# Mutating a minibinder against a P-II family nitrogen regulator

The target is a P-II family nitrogen regulator from Rhodocyclales.

Target sequence: MTALAHIGRGIEKKLLTAIIRPGKGRRLLEQFAEAPGVLSMSHHHARGTGSSWSQRGKRFFTEQDVLIVLVEADHADAVFAGLYAAAGLGEQGAGMIFSETVLRGHPMMPLDAADW

Starting binder sequence: GRRVVYVEDITAIFKDAELANAKLEQIREEFARLQEAAARRGATAEMELRVSEVNGRPRIDATTVVYAPDPDDDDQ

All structures and outcomes here are computed predictions, with no laboratory measurement behind them.

## K15E

K15E weakens predicted binding relative to the starting design, which remains the reference. Binder Lys15, in the loop after the first strand, rests against target Leu39 and shares a backbone hydrogen bond with it. Glutamate keeps both interactions, while the binder shifts and its Thr11 meets target Arg26. The charge reversal may be unfavorable, but the contacts do not show why.

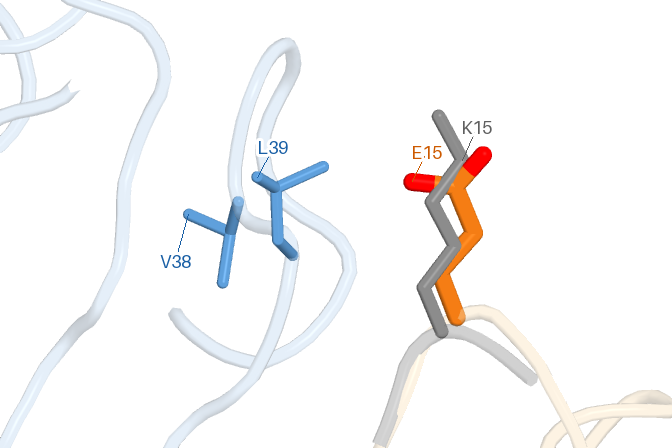
K15E beside target Val38 and Leu39, with the old side chain in gray, the new one in orange and target residues in blue. In every panel, a dashed line is a polar contact in that particular model; a bond that most other predictions lack is treated as absent in the text.

## Y6L/I10W/A37H/R41F

With Y6L/I10W/A37H/R41F, predicted affinity decreases. On the binder's first strand, Leu6 loses tyrosine's contact with target Ala46, while the bulky Trp10 adds contact with target Ser42 and a hydrogen bond to His44. On the binder's helix, Phe41 gives up arginine's contact with target Trp53, and position 37 stays out of the interface. The losses may outweigh the gains, though no single mutation can be blamed, and none is kept.

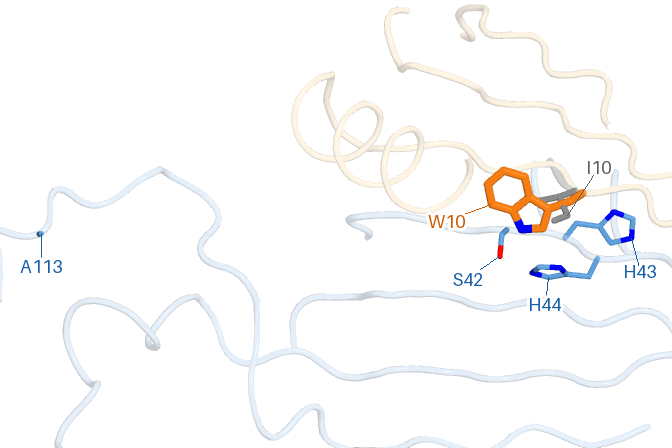
I10W with target Ser42, His43, His44 and Ala113.

## V4Y/Q26M

The V4Y/Q26M design underperforms in silico and is set aside. Binder Val4, early in the first strand, makes a backbone hydrogen bond to target Thr49 that disappears with tyrosine. In the helix, Met26 only grazes target Met108, where glutamine had no lasting contact. The larger ring may disturb the end of the strand, with little compensation from methionine.

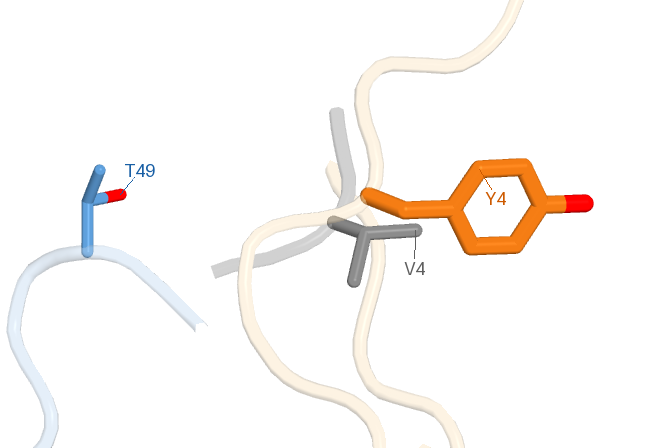
V4Y next to target Thr49.

## K23L

K23L is predicted to diminish binding, so the reference stands. Lys23 on the binder's helix has no stable partner, whereas leucine lies against target Met108, a reasonable hydrophobic match. The binder also moves: its Glu30 reaches target Leu111, and its Val7 stops packing against target Arg47. That rearrangement may cost more than the new contacts return.

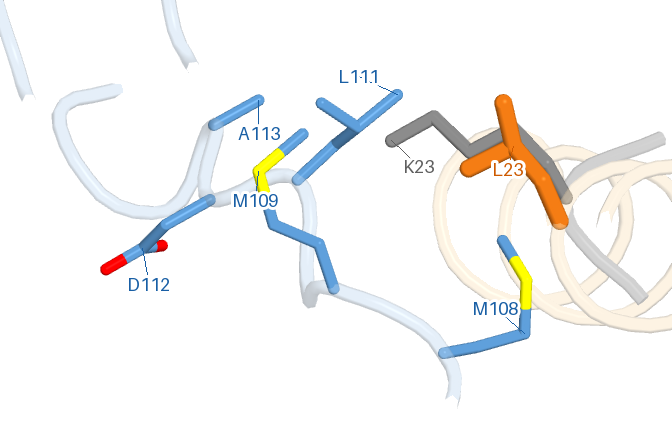
K23L near target Met108, Met109 and Leu111.

## Y6T/D9Q/K23R/R41L

Predicted binding is far weaker with Y6T/D9Q/K23R/R41L, and the design is dropped. In the reference, binder Tyr6 touches target Ala46, binder Asp9 pairs its backbone with target His45, and binder Arg41 lies against target Trp53. The variant cannot be placed reliably, so its contacts are unknown. Shortening the contacting side chains at 6 and 41 is one plausible cause.

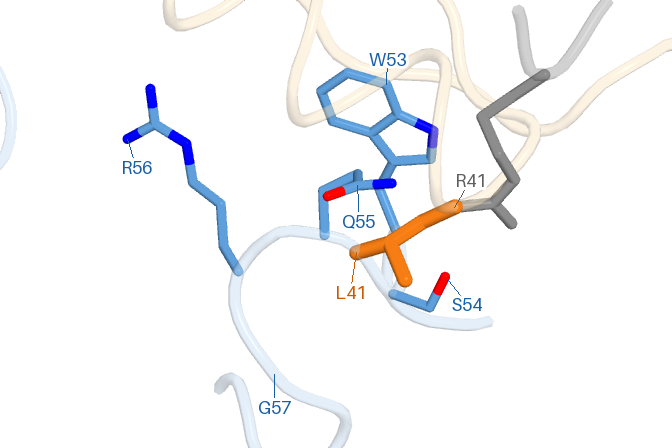
R41L, laid onto the reference pose, with target Trp53 through Gly57.

## I10V

With I10V, predicted affinity increases, and this design becomes the reference. Binder position 10 sits in the first strand against target His44, and valine preserves that contact. It is one carbon smaller than isoleucine but has the same beta branching that suits a strand. The binder shifts and loses the hydrogen bond from its Val4 to target Thr49. The smaller side chain may let the strand settle more comfortably, although no added contact accounts for the gain.

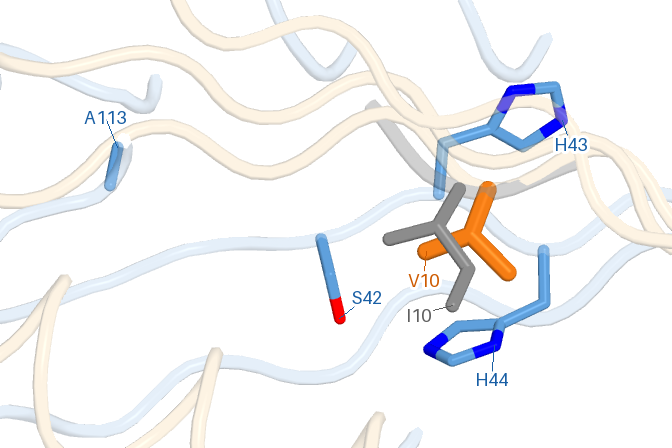
I10V alongside target Ser42, His43 and His44.

## E53R

E53R leaves predicted binding about the same and is not adopted. Neither glutamate nor arginine at this position in the binder's second strand holds a contact with the target, which probably explains why reversing the charge matters so little.

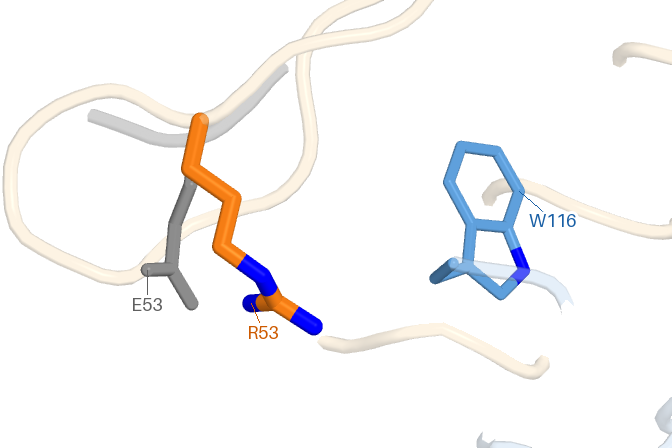
E53R shown with target Trp116.

## E8D

The modelled interface deteriorates with E8D, so glutamate stays. Glu8 in the binder's first strand lies against target Ala46, while aspartate only brushes His44, His45 and Ala46. Since the charge is unchanged, the likely causes are aspartate's shorter reach and its lower preference for strands.

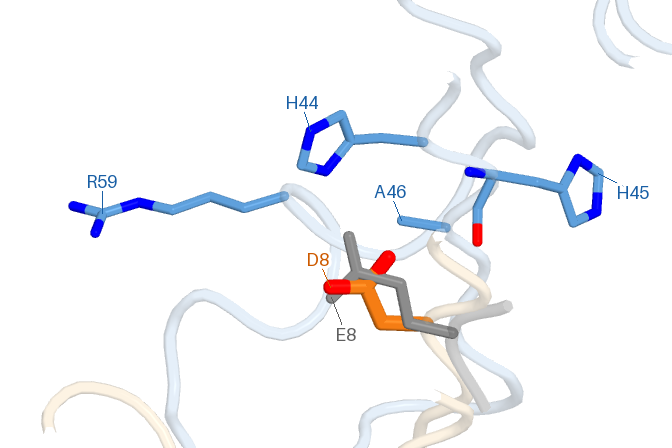
E8D with target His44, His45, Ala46 and Arg59.

## E30R

E30R sharply decreases predicted affinity and is discarded. Glu30 on the binder's helix makes only glancing contact with target Gln55, and arginine finds no steady partner. Elsewhere, binder Glu8 loses its contact with target Ala46. A long, positive side chain may be poorly accommodated here, but these small contact changes do not explain so large a drop.

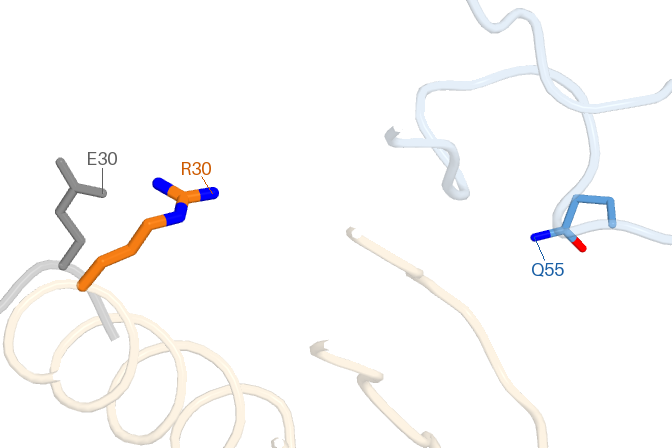
E30R near target Gln55.

## D9P/R28E/E30A/R57E

The D9P/R28E/E30A/R57E design underperforms badly in silico, leaving the reference in place. No dependable binding arrangement emerges. Proline is a natural suspect: it lacks an amide hydrogen and distorts strands, and binder Asp9 pairs with the backbone of target His45. However, the design also reverses the charges of binder Arg28 and Arg57, which touch target Trp116 and Glu34 respectively, and shortens binder Glu30, so the blame may be shared.

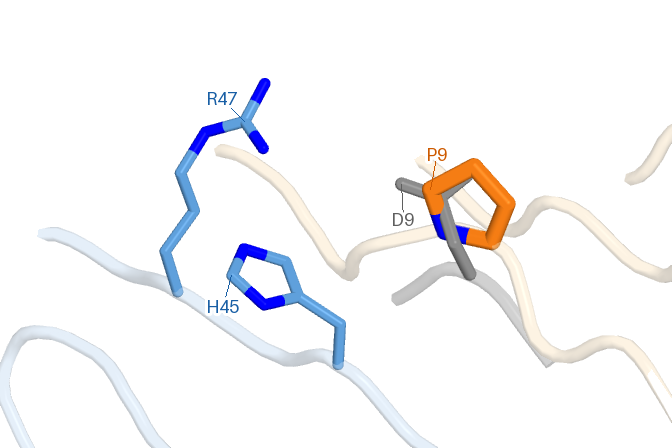
D9P, superimposed on the reference pose, with target His45 and Arg47.

## E8M/F14N/E18P/L49I

Predicted affinity holds roughly steady with E8M/F14N/E18P/L49I, and the reference is unchanged. Binder Met8 keeps the contact with target Ala46, suggesting that reach matters more than charge there. Binder Asn14 exchanges packing against target Ser40 for a hydrogen bond. Pro18 in the helix loses a salt bridge to target Arg9, and Ile49 in the second strand loses contact with target Trp116. These changes are either minor or offset one another.

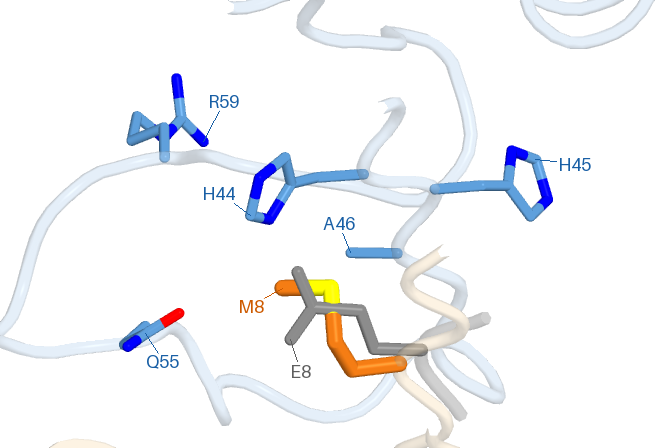
E8M with target His44, His45, Ala46, Gln55 and Arg59.

## Y6N/E25N

Y6N/E25N gives weaker predicted binding and is not retained. In the reference, binder Tyr6 spans target Ala46, Trp53 and Ser54, whereas asparagine reaches only Trp53. On the helix, Asn25 loses the contact that glutamate makes with target Leu111. Both replacements are smaller, so reduced packing is a reasonable explanation.

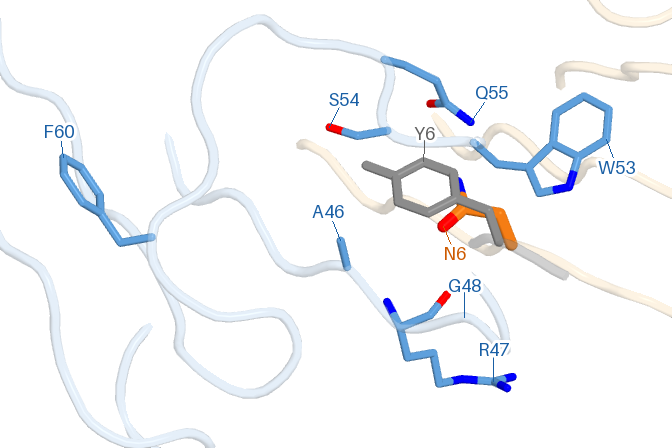
Y6N among target residues including Ala46, Trp53 and Ser54.

## K15P

K15P is predicted to diminish binding greatly, and lysine stays. Binder Lys15 shares a backbone hydrogen bond with target Leu39 at the end of the paired strands. The proline variant has no trustworthy placement on the target. Its rigid ring and missing amide hydrogen probably disrupt that pairing, which glutamate at the same position preserves.

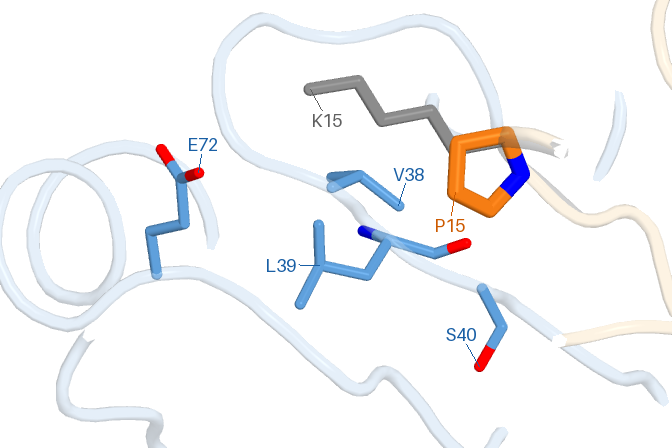
K15P, overlaid on the reference pose, with target Val38, Leu39, Ser40 and Glu72.

## R28D/F31L/L49R/V54T

The R28D/F31L/L49R/V54T design performs on a par with the reference in silico and does not replace it. Binder positions 28 and 49 both lose target Trp116, position 31 stays uninvolved, and position 54 still skims target Glu34. As the pose changes, binder Glu8 gains a hydrogen bond to target His44 and binder Val5 leaves target Trp53. The lost contacts appear dispensable, or else are balanced by the new bond.

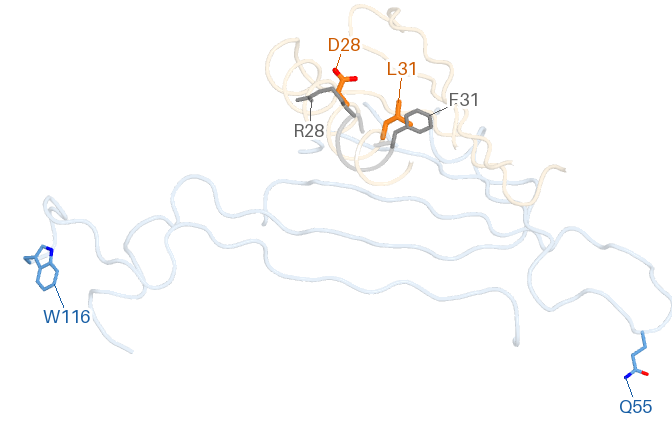
R28D and F31L with target Gln55 and Trp116.

## V7T/F14L

V7T/F14L is predicted to boost binding, and both mutations join I10V in the reference. Binder Thr7 keeps the backbone hydrogen bond to target Arg47 but gives up valine's packing against it. Binder Leu14 rests on target Ser40 as phenylalanine did, and binder Glu8 gains a hydrogen bond to target His44. Threonine may suit its charged neighbor while still favoring a strand, and a large ring seems unnecessary beside serine. The two contributions cannot be separated.

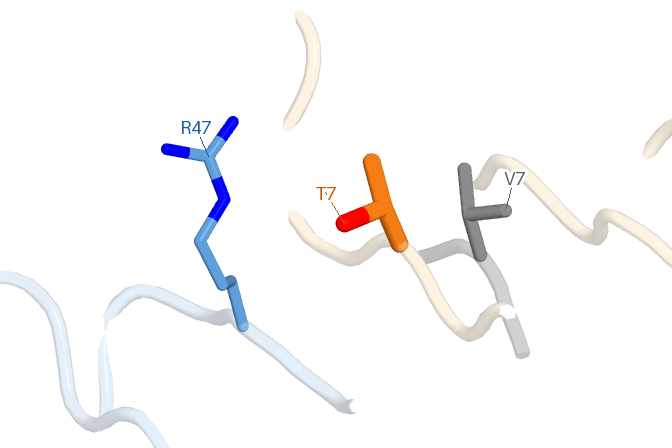
V7T beside target Arg47.

## E8H/K23F/A43K/D75N

The modelled interface improves with E8H/K23F/A43K/D75N, making this design the reference. Binder His8 retains a hydrogen bond to target His44, packs against His44, Met109 and Pro110, and bonds to the backbone of Met108. Binder Phe23 settles against target Ser42 and Met108, where lysine only grazed Ser42 and His44. In the binder's loops, Lys43 newly touches target Trp116 and bonds to its backbone, while position 75 remains without a partner.

The pose adjusts too: binder Val5 moves from target Trp53 to Trp116, and binder Tyr6 meets target Leu111 and Trp116. A broader grip on the target's C-terminal tail plausibly explains the gain. No mutation can claim it alone, and K23L has already shown that simply reaching target Met108 is not enough.

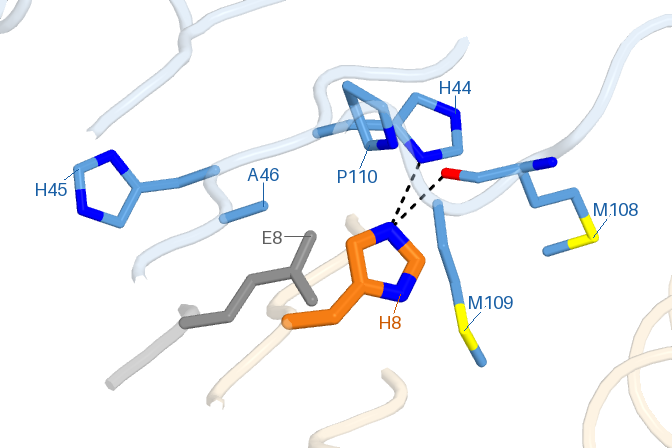
E8H with target His44 through Ala46 and Met108 through Pro110.

## L49R

With L49R, predicted binding is essentially unchanged, and leucine is kept. Neither side chain at this position in the binder's second strand now contacts the target steadily. Binder Val5, Tyr6 and Glu18 lose their respective contacts with target Trp116, Leu111 and Arg9, suggesting that these particular interactions contribute little.

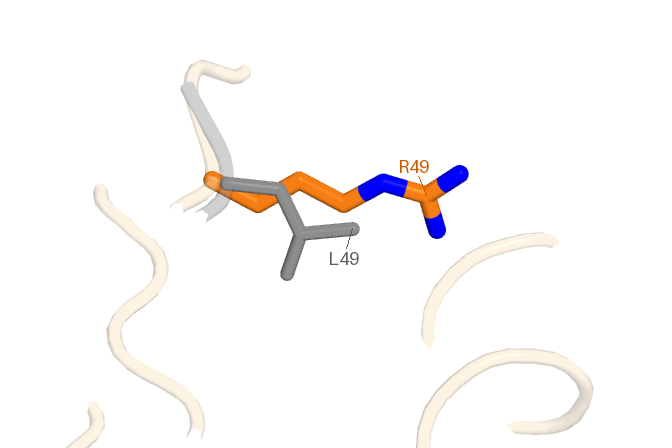
L49R, with no target residue close enough to draw.

## Y6I/T7Y/K15I/R41I

Y6I/T7Y/K15I/R41I brings a large decrease in predicted affinity and is rejected. Binder Ile6 loses target Leu111 and Trp116, binder Ile41 also loses Trp116, and binder Ile15 touches target Leu39 without the backbone bond. Binder Tyr7 adds packing against target His45 and Arg47, but in the shifted pose binder Val5 and His8 lose tail contacts too. Loosening both the tail and one end of the strand pairing probably overwhelms that addition.

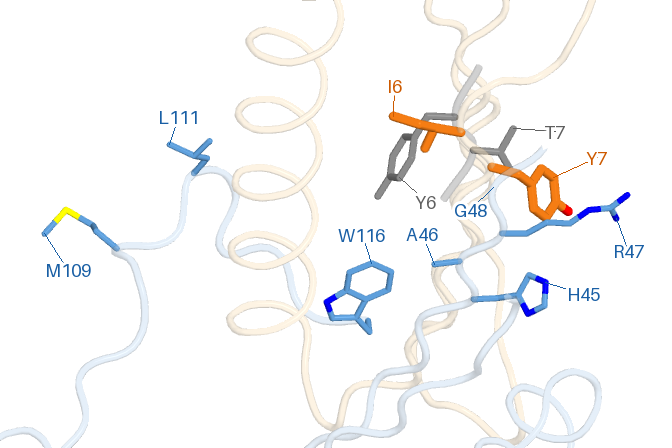
Y6I and T7Y with target His45 through Gly48, Met109, Leu111 and Trp116.

## H8K/L34V

H8K/L34V makes no clear difference to predicted affinity, so the reference stays. Binder Lys8 replaces histidine's network with packing against target Ala46. On the helix, Val34 keeps target Trp116 but loses Met109, while binder Ala37 gains contact with Trp116. Contacts with target Leu111, Arg9 and Pro107 also lapse. The even result suggests that the His8 network, however extensive it looks, is not essential.

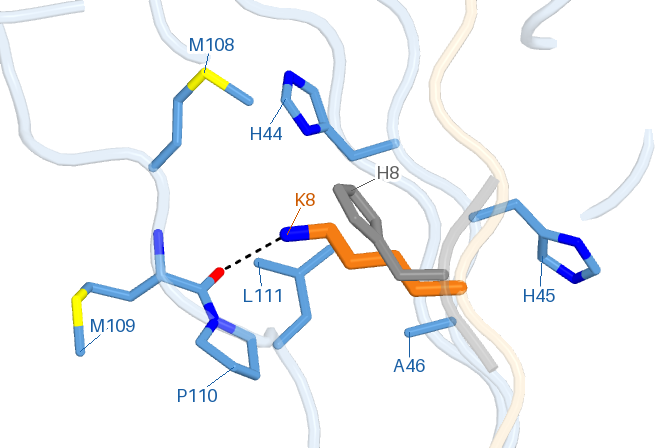
H8K with target His44 through Ala46 and Met108 through Leu111.

## I10V/V7T/F14L/E8H/K23F/A43K/D75N

The best design overall combines these mutations, and its predicted binding is far stronger than that of the starting design, with a confidently modelled interface.

Final binder sequence: GRRVVYTHDVTAILKDAELANAFLEQIREEFARLQEAAARRGKTAEMELRVSEVNGRPRIDATTVVYAPDPDDDNQ

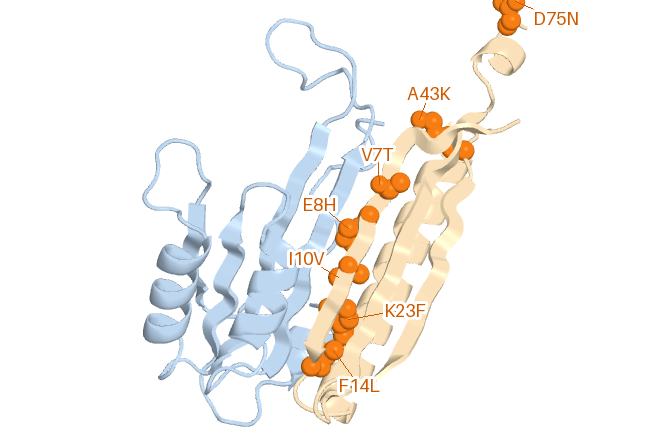
The whole final complex, with the target in pale blue, the binder in pale orange and side chains that differ from the start as orange spheres.

## What this target wants from a binder

The predictions favor, above all, an intact strand pairing. Binder positions 5, 7, 9, 11, 13 and 15 form backbone hydrogen bonds with target Thr49, Arg47, His45, His43, Met41 and Leu39. Modest side chains suit much of this strand: valine at 10 against target His44, the only gain traced to one mutation, and threonine at 7 together with leucine at 14. Binder position 8 accepts glutamate, methionine, histidine or lysine in the combinations tried, but the short aspartate fares worse.

They also favor a surface that holds the target's tail. Binder Phe23, Ile27 and Glu30 gather around target Met108, while binder Tyr6, Leu34, Arg41 and Lys43 offer aromatic or long aliphatic surfaces to target Trp116. Every design that replaces Tyr6 or Arg41 underperforms in silico, although neither is changed alone.

The predictions argue against proline in the paired segment, charge reversal at binder Lys15 or Glu30, and assuming that one extra hydrophobic contact will help. Binder positions 49 and 53 tolerate arginine but gain no predicted affinity from it.